# Reading a nanobody's interface with a lysozyme inhibitor domain

The target is a C-type lysozyme inhibitor domain-containing protein from unclassified Alphaproteobacteria, possibly just one domain of it: MIEKFVFKFFVVLTTTFFLSSCEKFKRFGQEKYLCSENKLSINQIDIIKTNSIKKAYMVIEGQEVPIQIESIDKNEILLFSNNFKIKINKNNNEVSISDENKIHFLKCESETFNM

The starting binder is a 126-residue nanobody: QVQLVESGGGLVQAGDSLRLSCAASGRTSSIFLVAWFRQAPGKEREFVAAIFWRNGSTYYADSVRGRFTISKDNAKNTVNLRMNSLKSEDTAIYYCAATTRAGEEIDLTEGYFDYWGQGTQVTVSS

This is the structural model for those sequences.
């Protein structure tokens, strides 16, 4: 009886400690661009930020493909790979993908999540 | 119904800078995209840089990225190409071109552009 009460009290203290630790979670930010059907089969573009790391990837034909970040500012996101560049206008959600011969526009909707 | 006139060409030395201008007149509100093309002797006309008329977004050929800057002066309906760190390979006739055709896919080739200036010569000597 007494040992079970001590155990329950200890579990409650442990749970409280875990909740306090969760409050010190790293900052997390995600900008997601969900794209309508297009000739390039790009379904989604994600930019993920933590306190120390920025990563980007595309979803092409259902597969995640990492992509490099050239720059991110208030108005614009620039991404690139060996063969093409992506420009995202944050003011109007215009997304373009370009290479040496063509510019393709995608119709995408943005979703932003910050913690 | 759009007229384009280039200016600012000339003879310069390698490493110099030069500024080209393209003055647009006529139905300029219908312009969608303005681009600079160039044609070296014995070569086909090639894309250099483009600017979207309304939002000012810019695009560059890889051969000029970081050296050339395209910009638009809205008050004068003028598109400028500032060319820095010029090389002998930049020697060409430079053409300003415009299209009024919007679309989800833009070909950066001369066939996409319906309005052309007469060209201005840029010669870069070593």
């Amino acid at each position: 009886m007494i040992e079970k009460f001590v155990f329950k009290f200890f579990v409650v203290l442990t749970t409280t400690f875990f909740l306090s630790s969760c409050e010190k979670f790293k900052r997390f930010g995600q900008e997601k661009y969900l794209c309508s059907e297009n000739k390039l089969s790009i379904n989604q573009i994600d930019i993920i930020k933590t306190n120390s790391i920025k990563k980007a990837y595309m979803v092409i034909e259902g597969q995640e493909v990492p992509i490099q970040i050239e720059s991110i500012d208030k108005n614009e996101i620039l991404l690139f790979s060996n063969n093409f560049k992506i420009k995202i206008n944050k003011n109007n959600n215009e997304v373009s993908i370009s290479d040496e011969n063509k510019i393709h526009f995608l119709k995408c909707e943005s979703e932003t999540f910050n913690m | 119904q759009v007229q384009l006139v280039e200016s600012g060409g000339g003879l310069v030395q390698a490493g110099d800078s030069l500024r080209l201008s393209c003055a647009a007149s006529g139905r300029t509100s219908s312009i969608f995209l303005v681009a600079w093309f160039r044609q070296a002797p014995g070569k086909e006309r090639e894309f250099v840089a483009a600017i979207f008329w309304r939002n000012g977004s810019t695009y560059y050929a890889d051969s000029v990225r970081g050296r050339f800057t395209i910009s638009k002066d809205n008050a004068k309906n003028t598109v400028n190409l500032r060319m820095n760190s010029l090389k002998s390979e930049d020697t060409a006739i430079y053409y300003c071109a415009a299209t009024t055709r919007a679309g989800e896919e833009i070909d950066l080739t001369e066939g996409y552009f319906d309005y052309w200036g007469q060209g201005t010569q840029v010669t870069v000597s070593s």

Numbering runs sequentially along each chain, without an antibody scheme. The site covers target strands between Lys85 and Leu106 and nearby loops, including Asn38 to Leu40. The binder's CDR3 pairs backbone to backbone with the target's Asn101, Ile103 and Phe105, while CDR2 reaches Lys87, Glu94 and Ser96.

Nothing here is measured in a lab: every structure and outcome is a computed prediction. Each mutant is built on, and compared with, the best design so far, called the baseline.

## The CDR3 and CDR2 contacts

The binder's Asp107 only grazes the target's Asn101 and Lys102. Is D107S a gain-of-affinity substitution?

No, predicted affinity is about the same, and the baseline stays. Ser107 still brushes Asn101, and the binder's Asp62 gains a backbone hydrogen bond to the target's Glu100. The aspartate probably contributes little here.

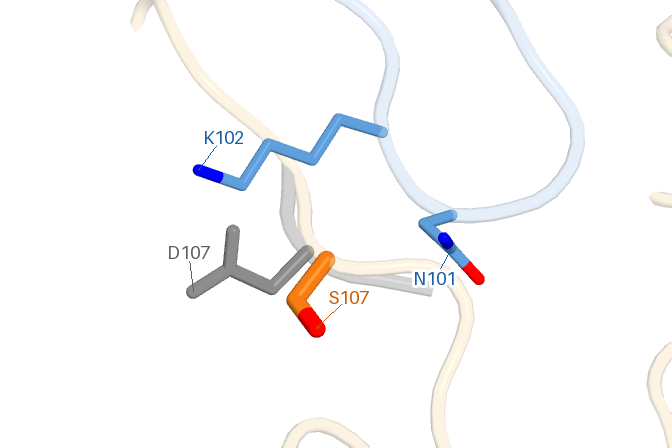
D107S near the target's Asn101 and Lys102, with the old side chain gray, the new one orange and target residues blue. Only one of the repeated predictions is pictured each time, with dashes for its possible hydrogen bonds; the text goes by what most predictions agree on, which may be fewer bonds.

The binder's Gly103 lies lightly against the target's Phe105, while its Ile106 pairs with the backbone of the target's Ile103 and packs against that residue. What do G103R and I106V together do to the strength of the complex?

They are predicted to weaken it, and both are dropped. No reliable pose emerges. Arginine adds bulk and valine removes a methyl group, but neither can be singled out.

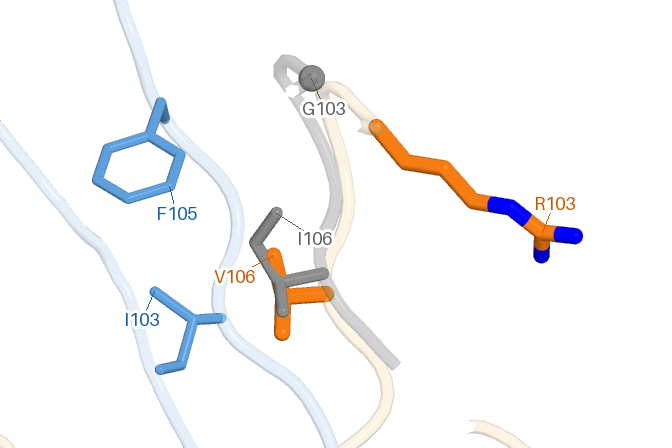
G103R and I106V with the target's Ile103 and Phe105.

In CDR2, the binder's Asn55 hydrogen-bonds to the target's Glu94. Does N55S, combined with I106V at the contact with the target's Ile103, loosen or tighten the grip?

The predicted grip loosens, so the baseline stands. Both side chains get shorter, but with the binder's placement uncertain, there are no contacts to explain the loss.

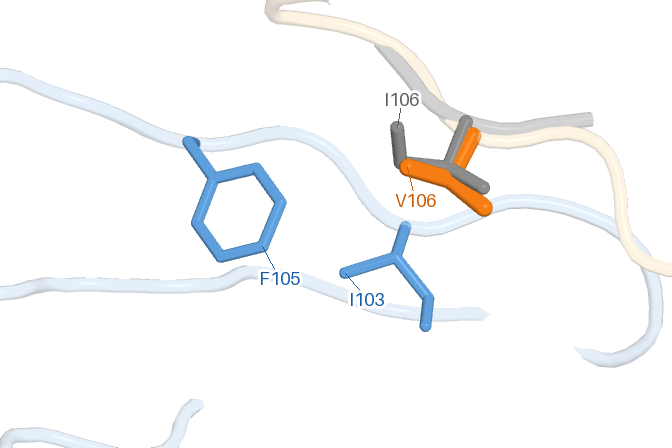
I106V with the target's Ile103 and Phe105.

The binder's Tyr59 hydrogen-bonds to the target's Ser96 and rests on Ser98 and Ile103. The binder's Glu104 pairs with the backbone of the target's Phe105 and forms a salt bridge with Lys107. What is the likely effect of Y59N with E104V?

A predicted loss in binding, and neither is kept. The complex has no dependable pose. Giving up an aromatic ring or a negative charge could each be costly.

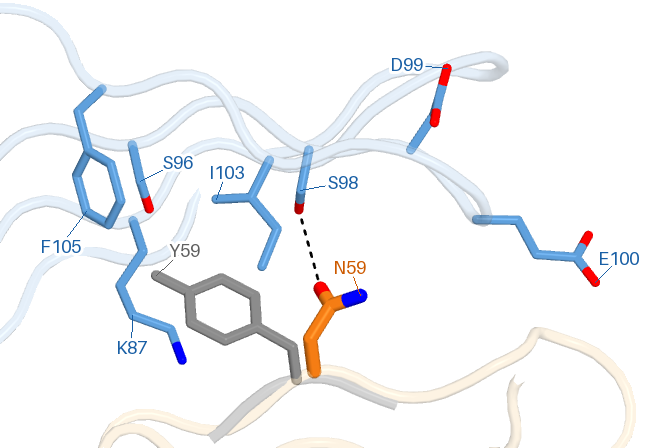
Y59N among target residues including Lys87, Ser96, Ser98 and Ile103.

## Around the target's Phe105

The binder's Phe52 packs against the target's Ile103 and Phe105, while its Gly56 makes no lasting contact. If you want tighter binding, is a mutant with F52V and G56E worth synthesizing?

Yes, it is predicted to bind far better and becomes the baseline. Val52 keeps the contact with the target's Phe105, and Glu56 stays clear of the target. The binder's Phe32 now packs on Phe105 too, its Ile106 stops packing on the target's Ile103, and its Asp62 gains a backbone hydrogen bond to the target's Glu100.

Perhaps the smaller valine lets the loops settle around the target's ring. Glu56 could also act indirectly, so the credit belongs to the pair.

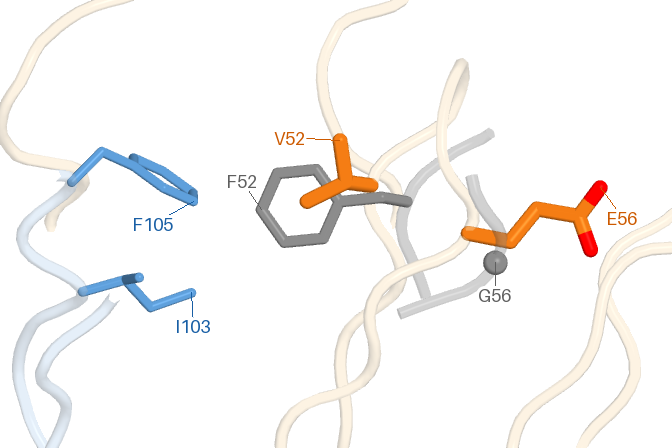
F52V and G56E with the target's Ile103 and Phe105.

In this baseline, the binder's Gly103 skims the target's Phe105, and its Glu104 bonds to that residue's backbone. Is a mutant with G103W and E104M worse at binding than the baseline?

Yes, it is predicted to be far worse and is set aside. No trustworthy pose is found. Methionine has the same backbone groups as glutamate, so the lost charge, tryptophan's bulk or a change in loop shape may be responsible.

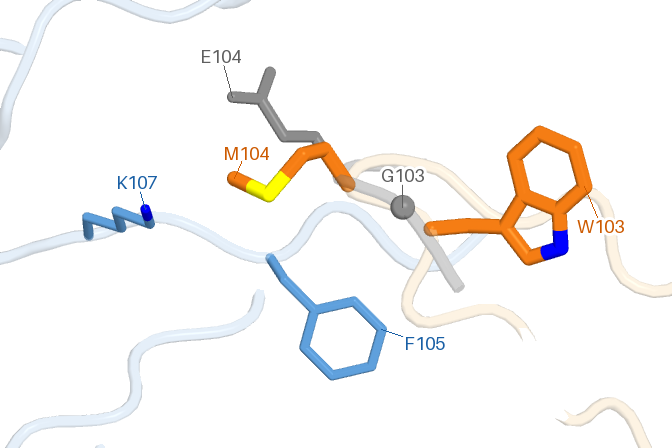
G103W and E104M with the target's Phe105 and Lys107.

The binder's Phe32 leans on the target's Phe105. The binder's Leu108 pairs with the backbone of the target's Asn101 and packs along Asn101, Lys102 and Ile103. Do F32V and L108Y bring a gain in affinity?

No, predicted affinity falls sharply, and both are discarded. The binder has no convincing placement. Valine may be too short to reach Phe105, and tyrosine may fit poorly in leucine's space.

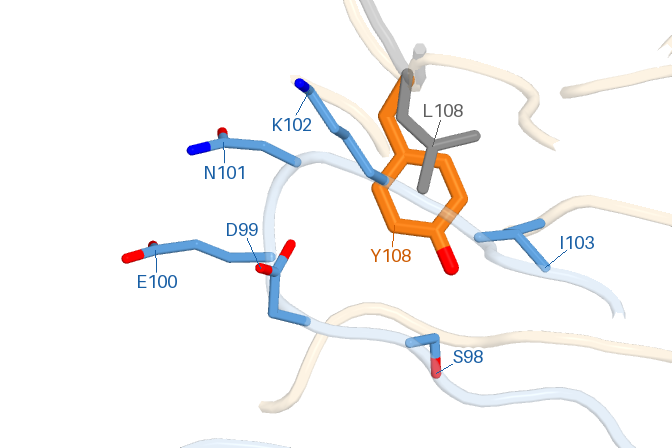
L108Y beside the target's stretch from Ser98 to Ile103.

The binder's Phe32 and Ile106 both now touch the target's Phe105, and Ile106 still pairs with the backbone of the target's Ile103. What do F32V and I106L do to the strength of the complex?

They weaken it in the prediction, leaving the baseline in place. Leu106 preserves isoleucine's contacts, but Val32 loses steady contact with the target. The binder's Leu108 gains packing on the target's Glu100, while its Asp107 loses a salt bridge that the baseline makes with the target's Lys102.

The missing ring at position 32 is a plausible cause, since both mutants with F32V fare worse, though neither isolates it.

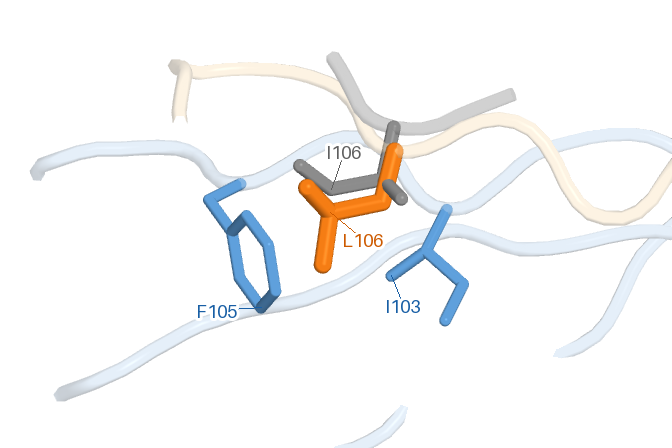
I106L with the target's Ile103 and Phe105.

## The polar edges

The binder's Asp107 holds that salt bridge with the target's Lys102, and its Gly103 sits at the fringe of the target's Phe105. Would you expect G103D with D107K to weaken or strengthen the grip?

The pair strengthens the predicted grip, and both changes enter the baseline. Asp103 only grazes Phe105, and Lys107 only grazes the target's Asn101 and Lys102. The salt bridges to Lys102 from binder positions 107 and 105 both disappear. However, the binder's Glu104 now packs on the target's Asn38 and Lys39 and hydrogen-bonds to the Lys39 backbone.

Moving the negative charge along CDR3 may favor this contact with the neighboring loop. Exposed salt bridges compete with water, so losing them can cost little.

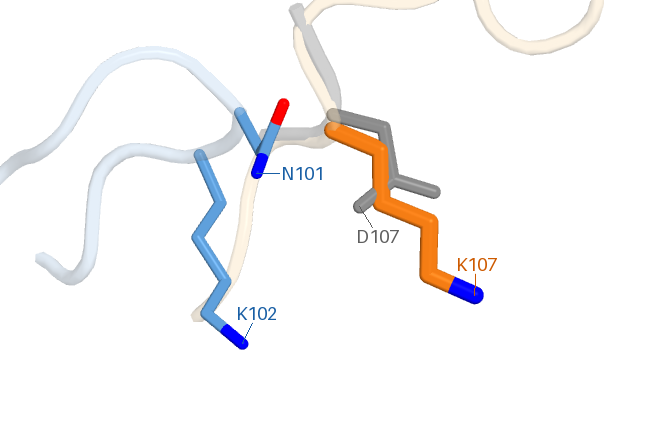
D107K beside the target's Asn101 and Lys102.

The binder's Asn55 still hydrogen-bonds to the target's Glu94. What is the likely effect of N55S on its own?

A predicted gain in binding, which makes this mutant the baseline. Ser55 keeps the bond to Glu94, and the binder's Ser57 adds another. The shorter side chain may let the loop bring both hydroxyls to the carboxylate. The earlier loss with N55S came alongside I106V and on a different baseline, so it was a poor guide to this change alone.

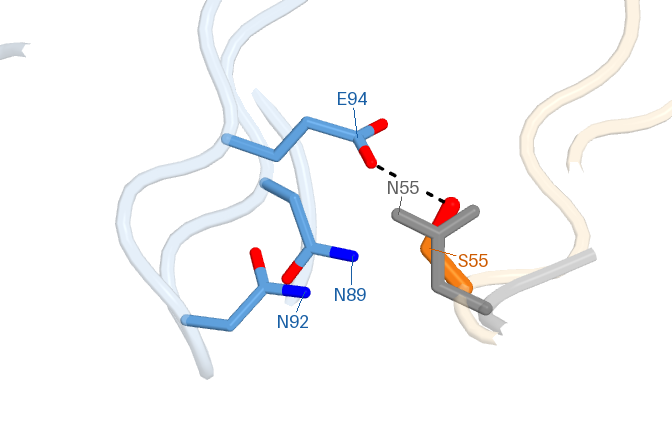
N55S with the target's Asn89, Asn92 and Glu94.

## Beside the target's Ile103 and Phe105

In CDR1, the binder's Leu33 makes only glancing contact with the target's Ile103. Is L33Y worth making for tighter binding?

No, it is predicted to bind far worse and is not kept. Tyr33 gets no better hold on Ile103. Meanwhile, the binder's Tyr59 stops packing on the target's Ser98, and its Glu104 loses the packing and hydrogen bond with the target's Lys39. The larger ring may push the neighboring loops out of position.

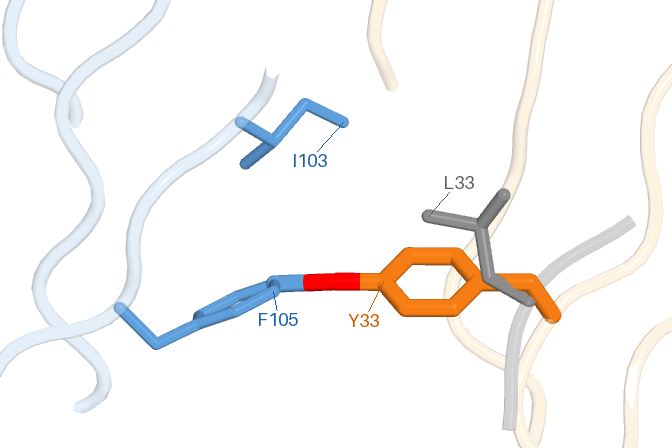
L33Y with the target's Ile103 and Phe105.

The binder's Asp103 brushes the target's Phe105, while its Ile106 packs on that ring and pairs with the backbone of the target's Ile103. Does a mutant with D103R and I106V bind worse than the baseline?

No, predicted binding is comparable, and the baseline is retained. Arg103 and Val106 keep their predecessors' contacts, and the binder's Glu104 gains a hydrogen bond to the target's His104. The same two residues fared worse in the starting design, so the improved interface may be more forgiving.

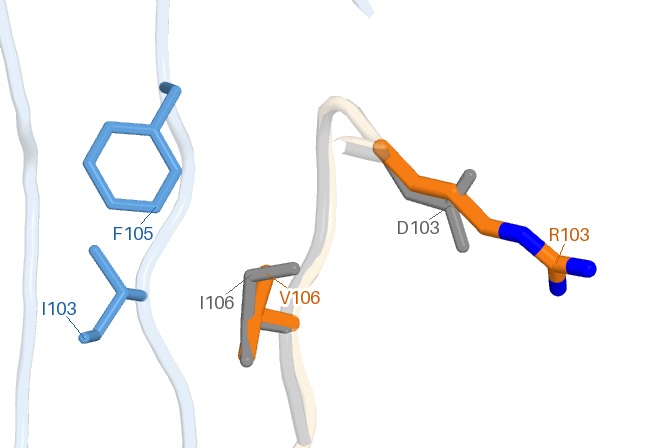
D103R and I106V with the target's Ile103 and Phe105.

The binder's Phe113 has no stable contact with the target, and its Asp103 has just that light touch on the target's Phe105. Do D103R and F113W improve affinity?

No, computed affinity is essentially unchanged, and neither is carried forward. Arg103 remains peripheral, and Trp113 stays off the target. The binder's Leu33 gains packing on the target's Phe105 and its Glu104 bonds to the target's His104, while its Glu105 stops packing on the target's Lys102.

These shifts may cancel out. Both mutants with D103R also suggest that this baseline does not need a negative charge at position 103.

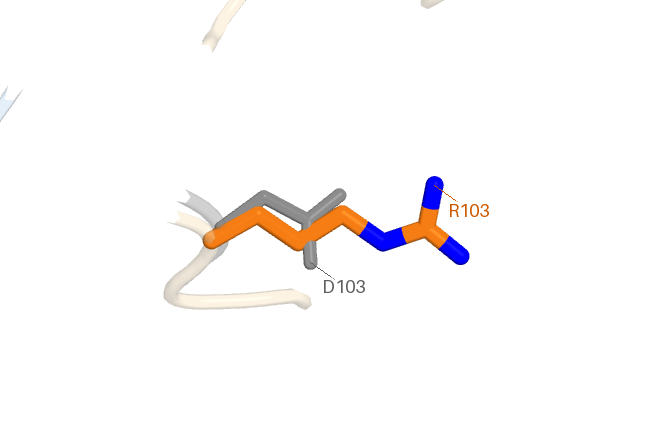
D103R, with no target residue near enough to be drawn.

## CDR2 against the target's strands

The binder's Tyr59 now lies across the target's Lys87, Ser96, Ser98, Ile103 and Phe105, with a hydrogen bond to Ser96. What does Y59L do to the strength of the complex?

It greatly weakens the modelled complex, so tyrosine stays. Leu59 reaches only Ser98 and Ile103, and a new salt bridge from the binder's Asp62 to the target's Lys85 does not compensate. Leucine lacks both the broad ring and the hydroxyl, which probably explains the loss.

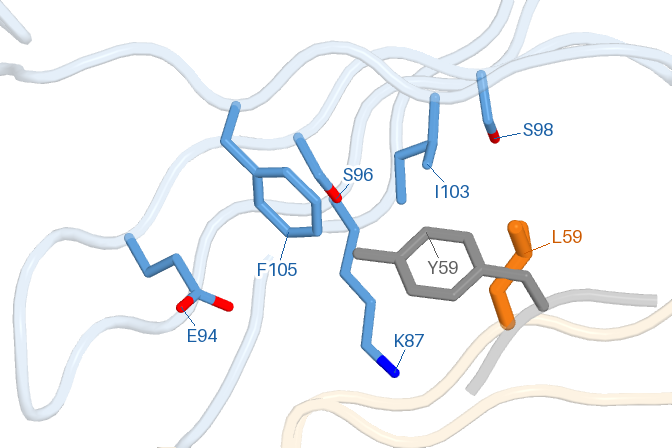
Y59L with the target's Lys87, Glu94, Ser96, Ser98, Ile103 and Phe105.

The binder's Ser55 bonds to the target's Glu94, and its Tyr59 covers the patch around the target's Ser96. Do S55N and Y59M loosen or tighten the grip?

The predicted grip is far looser, and both are rejected. No reliable pose remains. S55N reverses a favorable change, and methionine, like asparagine and leucine before it, offers neither tyrosine's ring nor its hydroxyl. Both changes may contribute.

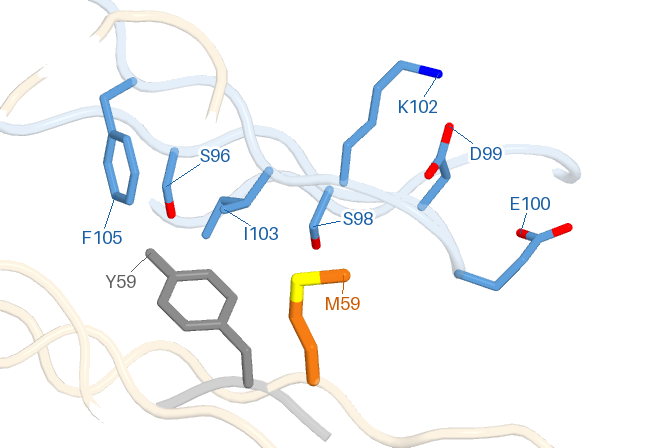
Y59M among target residues including Ser96, Ser98, Ile103 and Phe105.

## What this target wants

The best design carries F52V, N55S, G56E, G103D and D107K. It is predicted to bind far better than the start, with a confidently modelled interface.

Its sequence is: QVQLVESGGGLVQAGDSLRLSCAASGRTSSIFLVAWFRQAPGKEREFVAAIVWRSESTYYADSVRGRFTISKDNAKNTVNLRMNSLKSEDTAIYYCAATTRADEEIKLTEGYFDYWGQGTQVTVSS

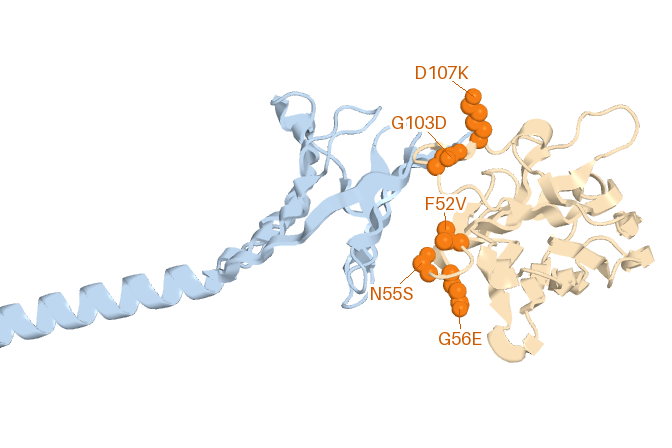
The final complex, with the target pale blue, the binder pale orange and side chains that differ from the start as orange spheres.

The predictions favor a CDR3 whose positions 104, 106 and 108 pair with the backbone of the target's Phe105, Ile103 and Asn101. They favor nonpolar packing on the target's Phe105 from the binder's Phe32, Val52 and Ile106, with Val52 supported only alongside Glu56.

The clearest preferences are the binder's Tyr59, spanning the strands and bonding to the target's Ser96, and a small hydroxyl side chain at binder position 55, joining Ser57 at the target's Glu94. The binder's Glu104 and Leu108 look worth keeping, though both were changed only in pairs. Binder positions 103 and 107 appear more tolerant, and salt bridges to the target's Lys102 seem dispensable.

The predictions argue against replacing the binder's Tyr59 with a nonaromatic residue or enlarging its Leu33 to tyrosine. Less certainly, they also disfavor shrinking its Phe32 or making its position 104 nonpolar.